Scientist: The target is a PrtN family pyocin activator from Paraburkholderia: MQTLLILMAQFGPRVAIPAEEVRRAYFPHLDWGLFLSRIQQGTIRLPIVRADKSRGTSRFISMADLALYLDTQMETGRNDYQQMLTAAEKRDARKPTLSNHTLPGLTP

The starting design is a 66-residue minibinder: SPMSPVEEAARAEHIAQIESLRKRSGKSISELKKLSVDELMALAEKHNLDMGDAEEVEEIMEILRQ

Folding the sequences together gives this model.
């Protein structure tokens, strides 16, 4: 997938990325606490992995899961944008013909 | 000596945890430096921040006091 290749170029060839690196790159509007909370609540559907629960372990995110998440978000965005365009086209097609002076070719 | 990639990741996460605690608590780095491990753990719990166990909080305190 193109997304996975781009992520490997961005982060280097890794199986997993430190979660803070992902936050800085894709969720800079969220502080760490909020970012982690939204993942844990399922609002951001991006699984977190801990390598070991012993002292000093950090949280990681799978490169493959990040690629899937981003592809999903981009697909949703494209669908929403297309729905917006379709709704706009239907509104334009429904525009009433203005008075007898309006030519049919003046509307989209 | 230079840190390993694993140590760098852990340090970056601890710095991010400190920043979240500053934001949520309104306390400065100077104020946070003065807390004991137990006080920092209580403050983090009050603000719903998972900073781990006492050993992990000791690492966070080391960063604060640098």
């Amino acid at each position: 997938m193109q997304t996975l290749l781009i992520l490997m170029a961005q982060f280097g060839p890794r199986v997993a990325i430190p979660a803070e690196e992902v936050r800085r790159a894709y969720f800079p509007h969220l502080d760490w606490g909020l970012f982690l909370s939204r993942i844990q609540q399922g609002t951001i559907r991006l699984p977190i992995v801990r390598a070991d629960k012993s002292r000093g372990t950090s949280r990681f995110i799978s490169m493959a899961d990040l690629a899937l998440y981003l592809d999903t978000q981009m697909e949703t965005g494209r669908n929403d944008y297309q729905q917006m365009l379709t709704a706009a086209e239907k509104r334009d097609a429904r525009k009433p013909t203005l008075s007898n002076h309006t030519l049919p070719g003046l509307t989209p | 000596s230079p840190m390993s990639p694993v140590e760098e990741a852990a340090r970056a996460e601890h710095i991010a945890q400190i920043e979240s605690l500053r934001k949520r608590s309104g306390k400065s780095i100077s104020e946070l430096k003065k807390l004991s491990v137990d006080e920092l753990m209580a403050l983090a719990e009050k603000h719903n921040l998972d900073m781990g166990d006492a050993e992990e909080v000791e690492e966070i305190m080391e960063i604060l006091r640098q």

Where do they meet?

Colleague: Every structure and binding effect here is computed, not measured. The binder's first helix lies across the target's Asp31, Trp32 and Gly33, where a loop enters a helix. The binder's other contacts include the target loop from Arg50 to Arg59, which is rich in positive charge.

Scientist: True or false: p.Lys23His with p.Arg24Ser strengthens binding.

Colleague: False; predicted binding gets much weaker. In the binder's first helix, Lys23 forms a salt bridge with target Asp31, and Arg24 rests against target Gly33. The mutant has no reliable pose. Losing positive charge near Asp31 may hurt, but I can't separate the two substitutions.

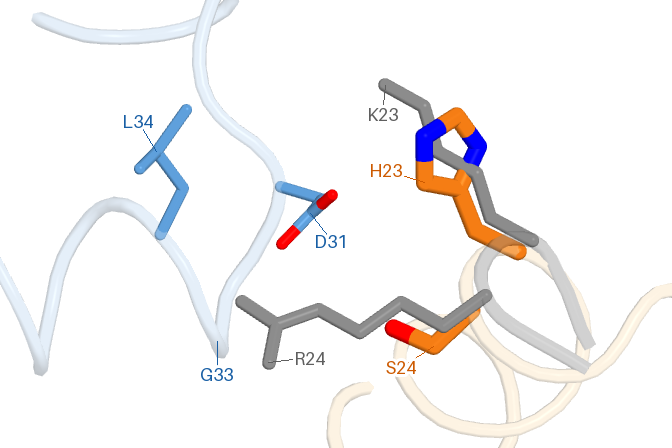
Substitutions p.Lys23His and p.Arg24Ser near target Asp31, Gly33 and Leu34, overlaid on the earlier pose, with old side chains gray, new ones orange and target residues blue. Here and below, any dashes link polar atoms that lie close in one sampled model; the text counts only contacts that most of the models share.

Scientist: Rank p.Arg24Val plus p.Leu49His against the incumbent, our best design so far.

Colleague: The incumbent is predicted to bind far more strongly. Binder Arg24 and the loop residue Leu49 both adjoin target Gly33, Leu49 only just. The mutant's placement is uncertain, and either the short, branched valine or the more polar histidine could be responsible.

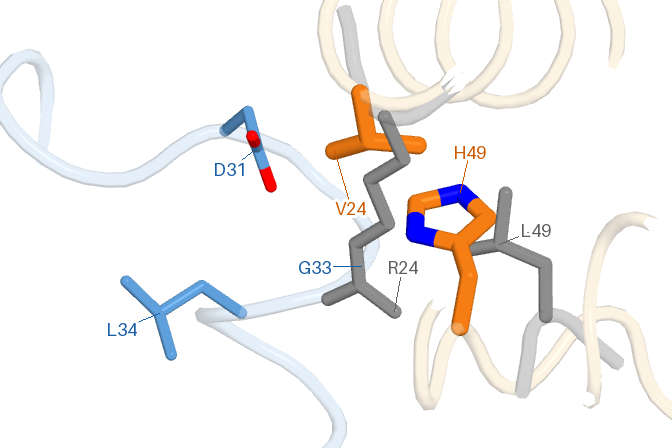
Substitutions p.Arg24Val and p.Leu49His near target Asp31, Gly33 and Leu34.

Scientist: If we make p.Ala10Ser, do we lose affinity?

Colleague: Yes, predicted affinity falls. Position 10, in the binder's first helix, only grazes target Ser58 as either alanine or serine. The contacts don't explain the loss, though a hydroxyl without a partner would bring little benefit.

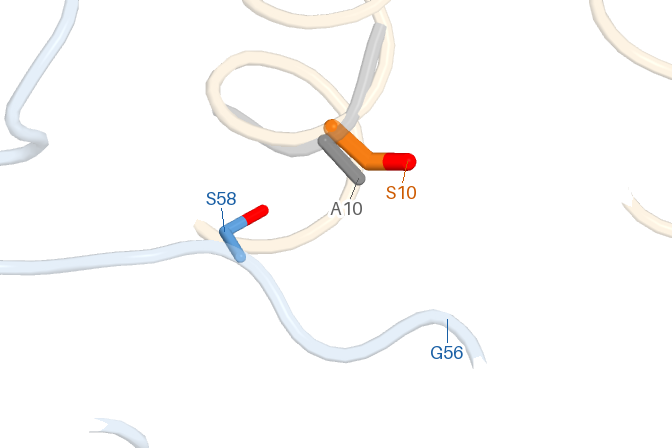
Substitution p.Ala10Ser beside target Gly56 and Ser58.

Scientist: So if I introduce p.Arg24Gln, does binding go down?

Colleague: Yes, it is predicted to drop. Glutamine is fairly long and polar, but neutral, and the mutant finds no dependable pose. Arginine's reach toward target Gly33, or its charge near target Asp31, may help in this design.

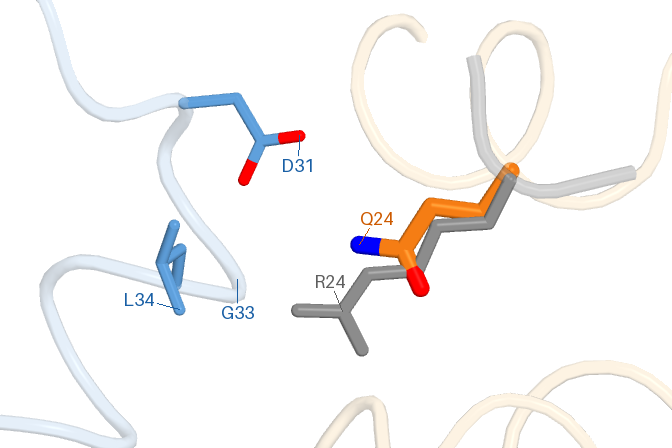
Substitution p.Arg24Gln near target Asp31, Gly33 and Leu34.

Scientist: Does p.Ala10Phe with p.Arg24Ser weaken or strengthen the binder's grip?

Colleague: It greatly weakens the modelled grip, leaving no trustworthy pose. A bulky ring replaces a methyl group near target Ser58, while serine gives up the arginine that meets target Gly33. Crowding, lost contact or both could explain it.

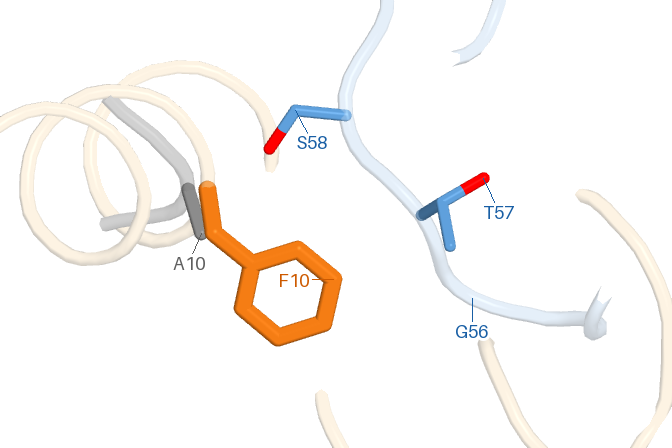
Substitution p.Ala10Phe beside target Gly56, Thr57 and Ser58.

Scientist: Does p.Ala16Asn undermine what the incumbent does well?

Colleague: Yes, severely, in the prediction. Binder Ala16, midway along the first helix, nestles against target Glu20 and Trp32. With asparagine, the pose becomes uncertain. I infer that a larger, polar group fits poorly there, and asparagine is also less comfortable in a helix.

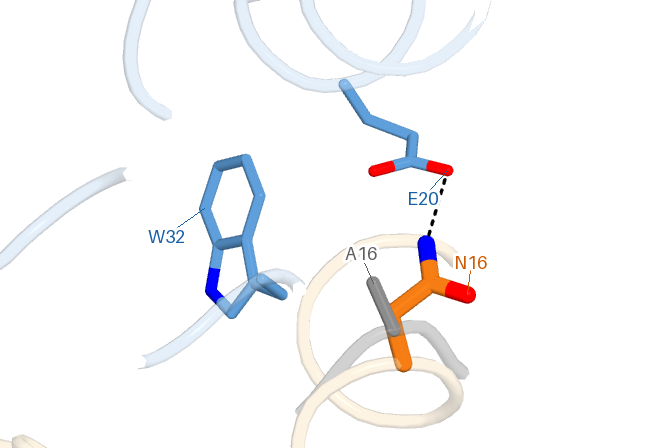
Substitution p.Ala16Asn beside target Glu20 and Trp32.

Scientist: True or false: p.Glu13Asp with p.Lys23Gly strengthens binding.

Colleague: False; computed binding gets much weaker, with no convincing pose. Glu13, in the binder's first helix, lies against target Trp32 and Ser58 and holds target Arg59 by a salt bridge and a backbone hydrogen bond. Aspartate keeps the charge but may fall short. Glycine also removes the lysine that pairs with target Asp31, so blame can't be assigned.

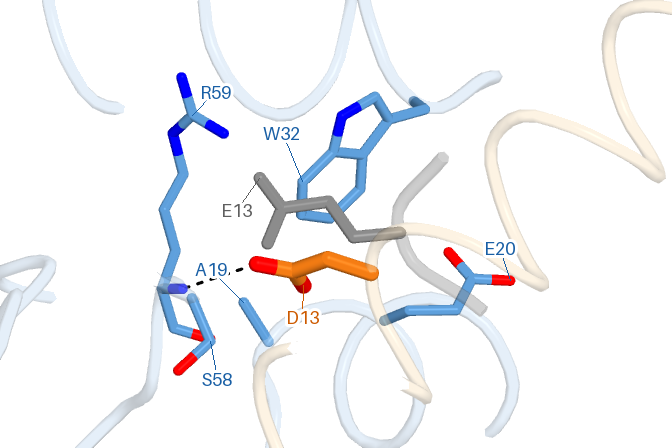
Substitution p.Glu13Asp among target Ala19, Glu20, Trp32, Ser58 and Arg59.

Scientist: Which binds more strongly, the incumbent or a mutant with p.Ala16Leu and p.Ser20Ala?

Colleague: The incumbent, by a wide predicted margin. Binder Ser20, one turn beyond Ala16, hydrogen-bonds to target Asp31 and the backbone of Trp32 and Gly33. Alanine lacks the hydroxyl for that, and leucine at 16 may crowd target Trp32. The mutant can't be placed reliably, so both remain suspects.

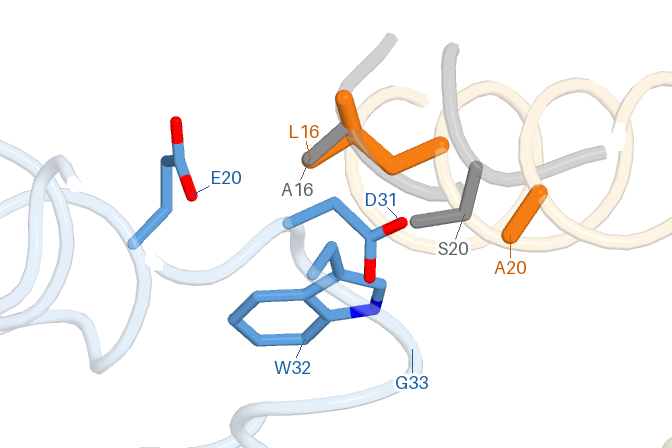
Substitutions p.Ala16Leu and p.Ser20Ala near target Glu20, Asp31, Trp32 and Gly33.

Scientist: If we make p.Ala16Gly, do we lose affinity?

Colleague: Yes, predicted affinity falls steeply, and the pose is again unresolved. Glycine removes the methyl touching target Glu20 and Trp32 and makes a helix more flexible. Taken with the asparagine result, this suggests the position needs both a snug fit and a stable helix.

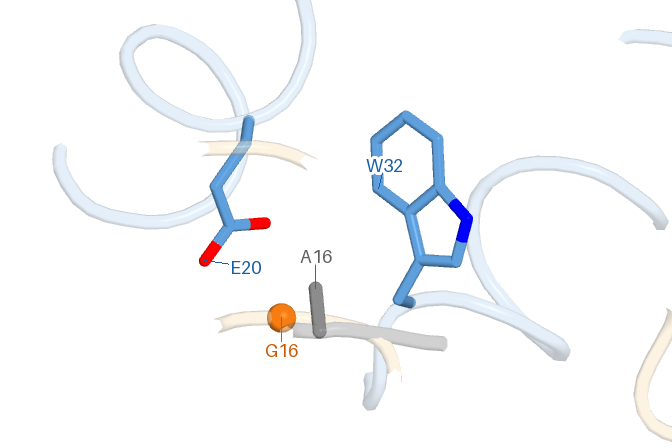
Substitution p.Ala16Gly beside target Glu20 and Trp32.

Scientist: So if I introduce p.Asp50Gly, does binding go down?

Colleague: No, predicted binding goes up sharply, and this mutant becomes the incumbent. Asp50, in a binder loop, forms a salt bridge with target Arg59. Gly50 instead makes a backbone-to-backbone hydrogen bond with target Gly33, and the pose shifts. Binder Asn48 gains a backbone hydrogen bond to target Ser37, and binder Ala10 settles against target Gly56 and Thr57. The binder loses Ser20's bond to the target Trp32 backbone and Arg24's contact with target Gly33. Glycine's small size and flexibility probably let the loop approach closely enough to outweigh those losses.

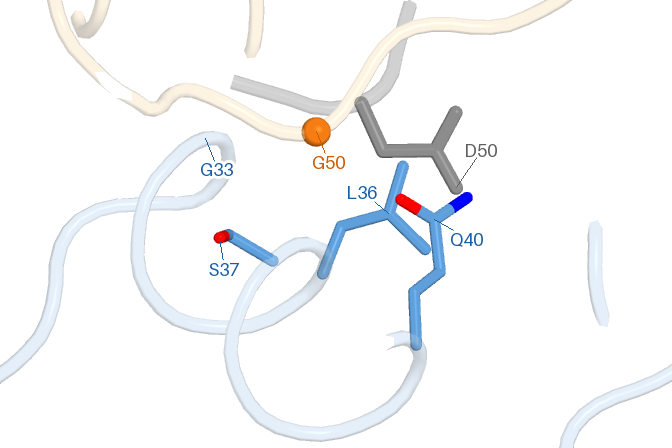
Substitution p.Asp50Gly near target Gly33, Leu36, Ser37 and Gln40, with the old binder overlaid on the new pose.

Scientist: Does p.Ser20Glu with p.Glu55Asp weaken or strengthen that grip?

Colleague: It markedly weakens the predicted grip, and no clear pose emerges. Binder Ser20 still hydrogen-bonds to target Asp31 and the Gly33 backbone, so glutamate would bring bulk and negative charge beside an acid. Glu55, in the binder's fourth helix, leans on target Arg55, which aspartate may not reach. Either could contribute.

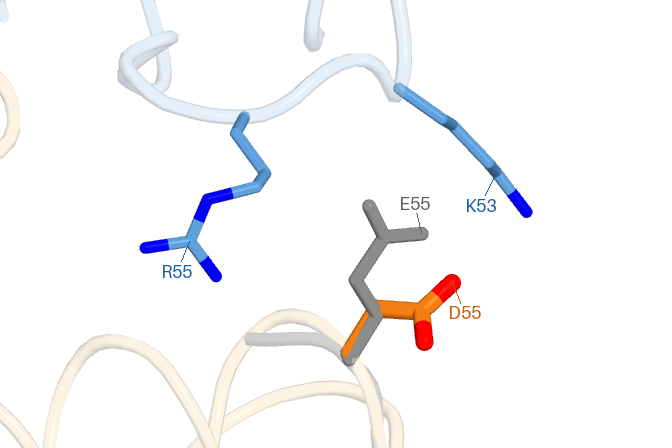
Substitution p.Glu55Asp near target Lys53 and Arg55, with the mutant overlaid on the earlier pose.

Scientist: Does p.Ala10Ser with p.Arg24His undermine the incumbent?

Colleague: No, it builds on it: predicted binding improves, and this is the new incumbent, retaining Gly50. Binder Ala10 lies against target Gly56, Thr57 and Ser58; serine keeps the Gly56 contact and hydrogen-bonds to the Thr57 backbone. Binder Arg24 forms a salt bridge with target Asp31 in this pose and touches Leu34; histidine contacts both and hydrogen-bonds to Asp31. Binder Lys23 regains its bridge to Asp31, and binder Gln17 gains a hydrogen bond to target Trp32, while binder Glu55 leaves target Arg55.

Scientist: Yet p.Ala10Ser alone is unfavorable in the starting design.

Colleague: The shifted pose may give its hydroxyl a partner. But neither substitution appears alone in this pose, so the credit belongs to the pair.

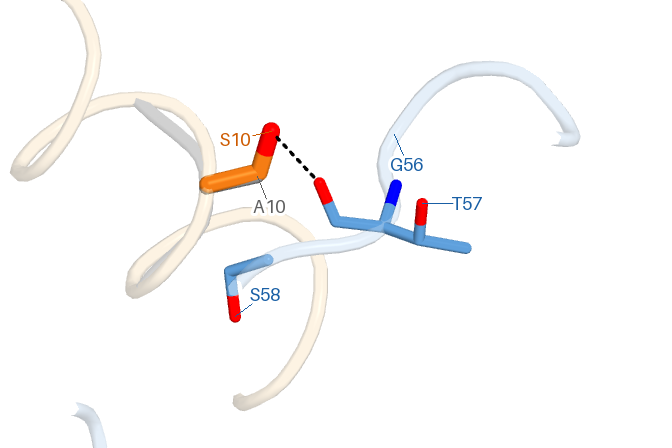
Substitution p.Ala10Ser beside target Gly56, Thr57 and Ser58.

Scientist: True or false: p.Gln17Met strengthens binding.

Colleague: False; predicted binding is essentially unchanged, so the incumbent stays. Gln17, in the binder's first helix, both touches and hydrogen-bonds to target Trp32. Methionine loses the bond but lies against Trp32 and Gly33. The added nonpolar contact plausibly compensates.

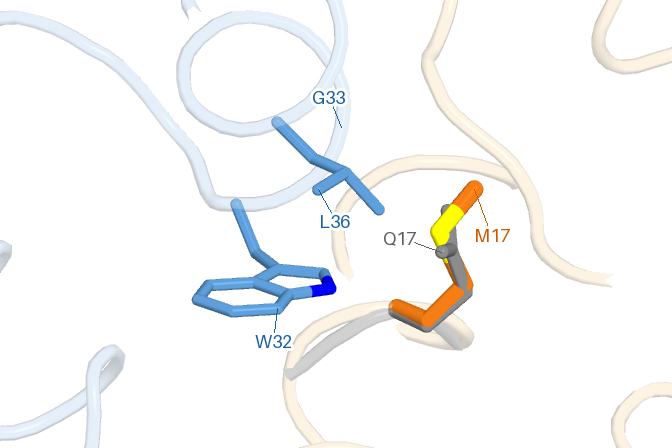
Substitution p.Gln17Met near target Trp32, Gly33 and Leu36.

Scientist: Rank p.Ala16Ile plus p.Gly52Leu against the incumbent.

Colleague: The incumbent is expected to bind far more strongly. Binder Ile16 touches target Glu20 as well as Trp32, while binder loop position 52 goes from brushing target Arg59 to having no lasting contact. Binder Asn48 gains hydrogen bonds to target Ser37 and Gln41, but binder Ala9 leaves target Pro18 and binder Ser20 loses target Asp31. Isoleucine may wedge the helix away, though leucine could contribute too.

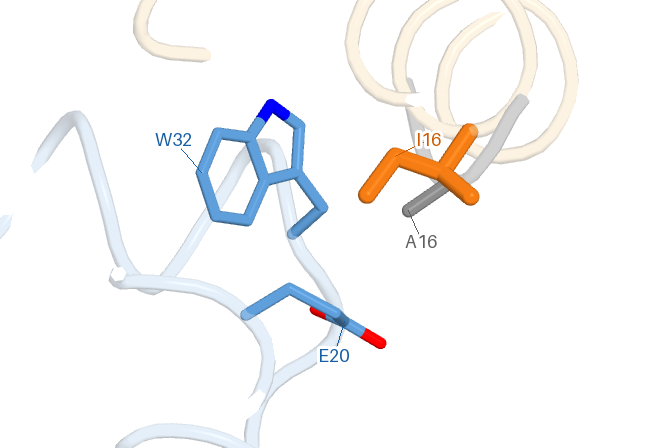
Substitution p.Ala16Ile beside target Glu20 and Trp32.

Scientist: If we make only p.Gly52Leu, do we lose affinity?

Colleague: Yes, predicted affinity falls, though less than with the pair, which suggests Ile16 adds its own penalty. Leucine only skims target Leu36 and Arg59, and binder Asp53 gains a salt bridge with target Arg50. Those contacts don't explain the loss; perhaps the loop needs glycine's flexibility.

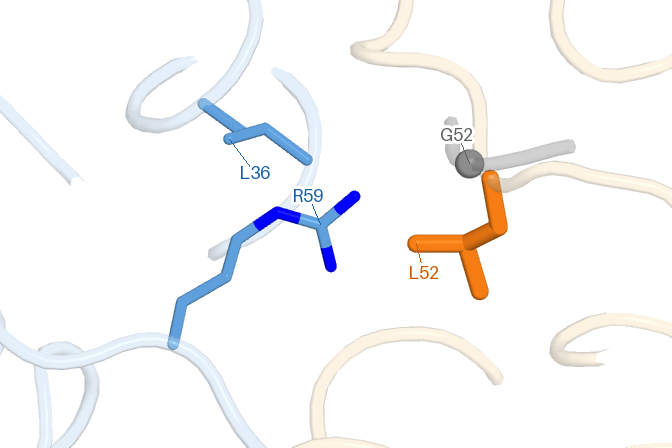
Substitution p.Gly52Leu near target Leu36 and Arg59.

Scientist: So if I introduce p.Val6Glu, does binding go down?

Colleague: No, predicted binding holds steady, and the incumbent stays. Val6, early in the binder's first helix, makes only glancing contact with target Gly56 and Thr57. Glutamate rests on Thr57 without forming a salt bridge, suggesting a tolerant edge position.

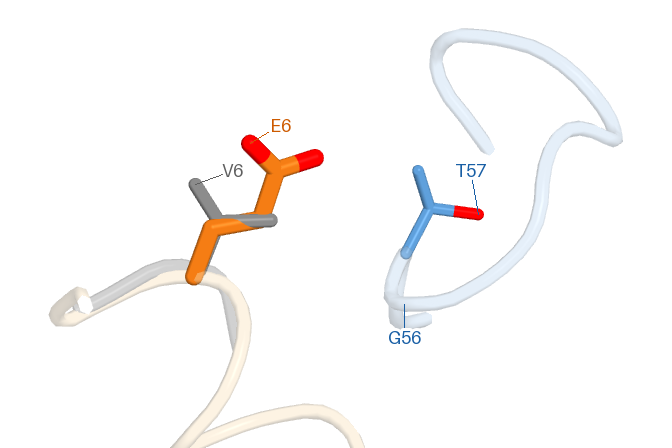
Substitution p.Val6Glu beside target Gly56 and Thr57.

Scientist: Which design comes out best overall?

Colleague: The one carrying p.Ala10Ser, p.Arg24His and p.Asp50Gly. It has a confidently modelled interface and is predicted to bind far better than the start: SPMSPVEEASRAEHIAQIESLRKHSGKSISELKKLSVDELMALAEKHNLGMGDAEEVEEIMEILRQ

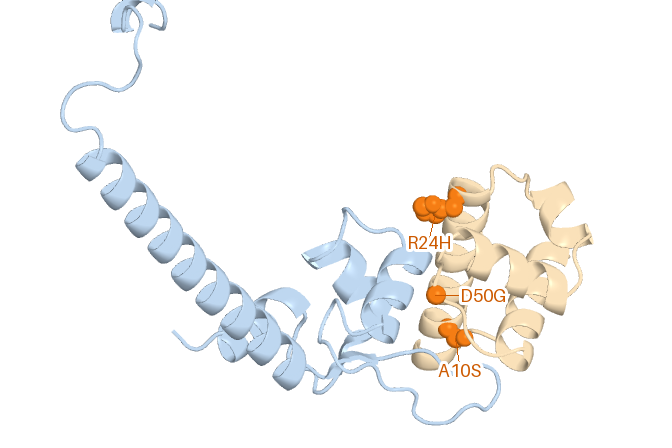
The final complex, with the target pale blue, the binder pale orange and side chains that differ from the start as orange spheres.

Scientist: What does this target want from a binder?

Colleague: The predictions favor a closely fitted first helix. Against target Trp32, that means a small alanine at binder position 16 and glutamine or methionine at 17, with Glu13 reaching on to target Arg59. Around target Asp31, they favor hydrogen-bond donors and positive charge: binder Ser20, Lys23 and His24. His24 is supported together with Ser10, which bonds to the target Thr57 backbone. The roles of Glu13, Ser20 and Lys23 rest on contacts and paired substitutions, so they are less certain.

In the binder's loop, the predictions favor glycine at 50, whose backbone meets target Gly33, and keeping glycine at 52. Alongside, binder Leu49 covers target Gly33 and Leu34. In the fourth helix, Glu56, Glu59 and Glu62 complement the target's Arg50, Arg55 and Arg59, although no mutant tests them.

They argue against enlarging or removing the side chain at binder position 16, adding bulk at 52 and, more tentatively, placing an acid at 20 or a short side chain at 24. They also caution against keeping a salt bridge for its own sake, since the largest predicted gain comes from giving one up.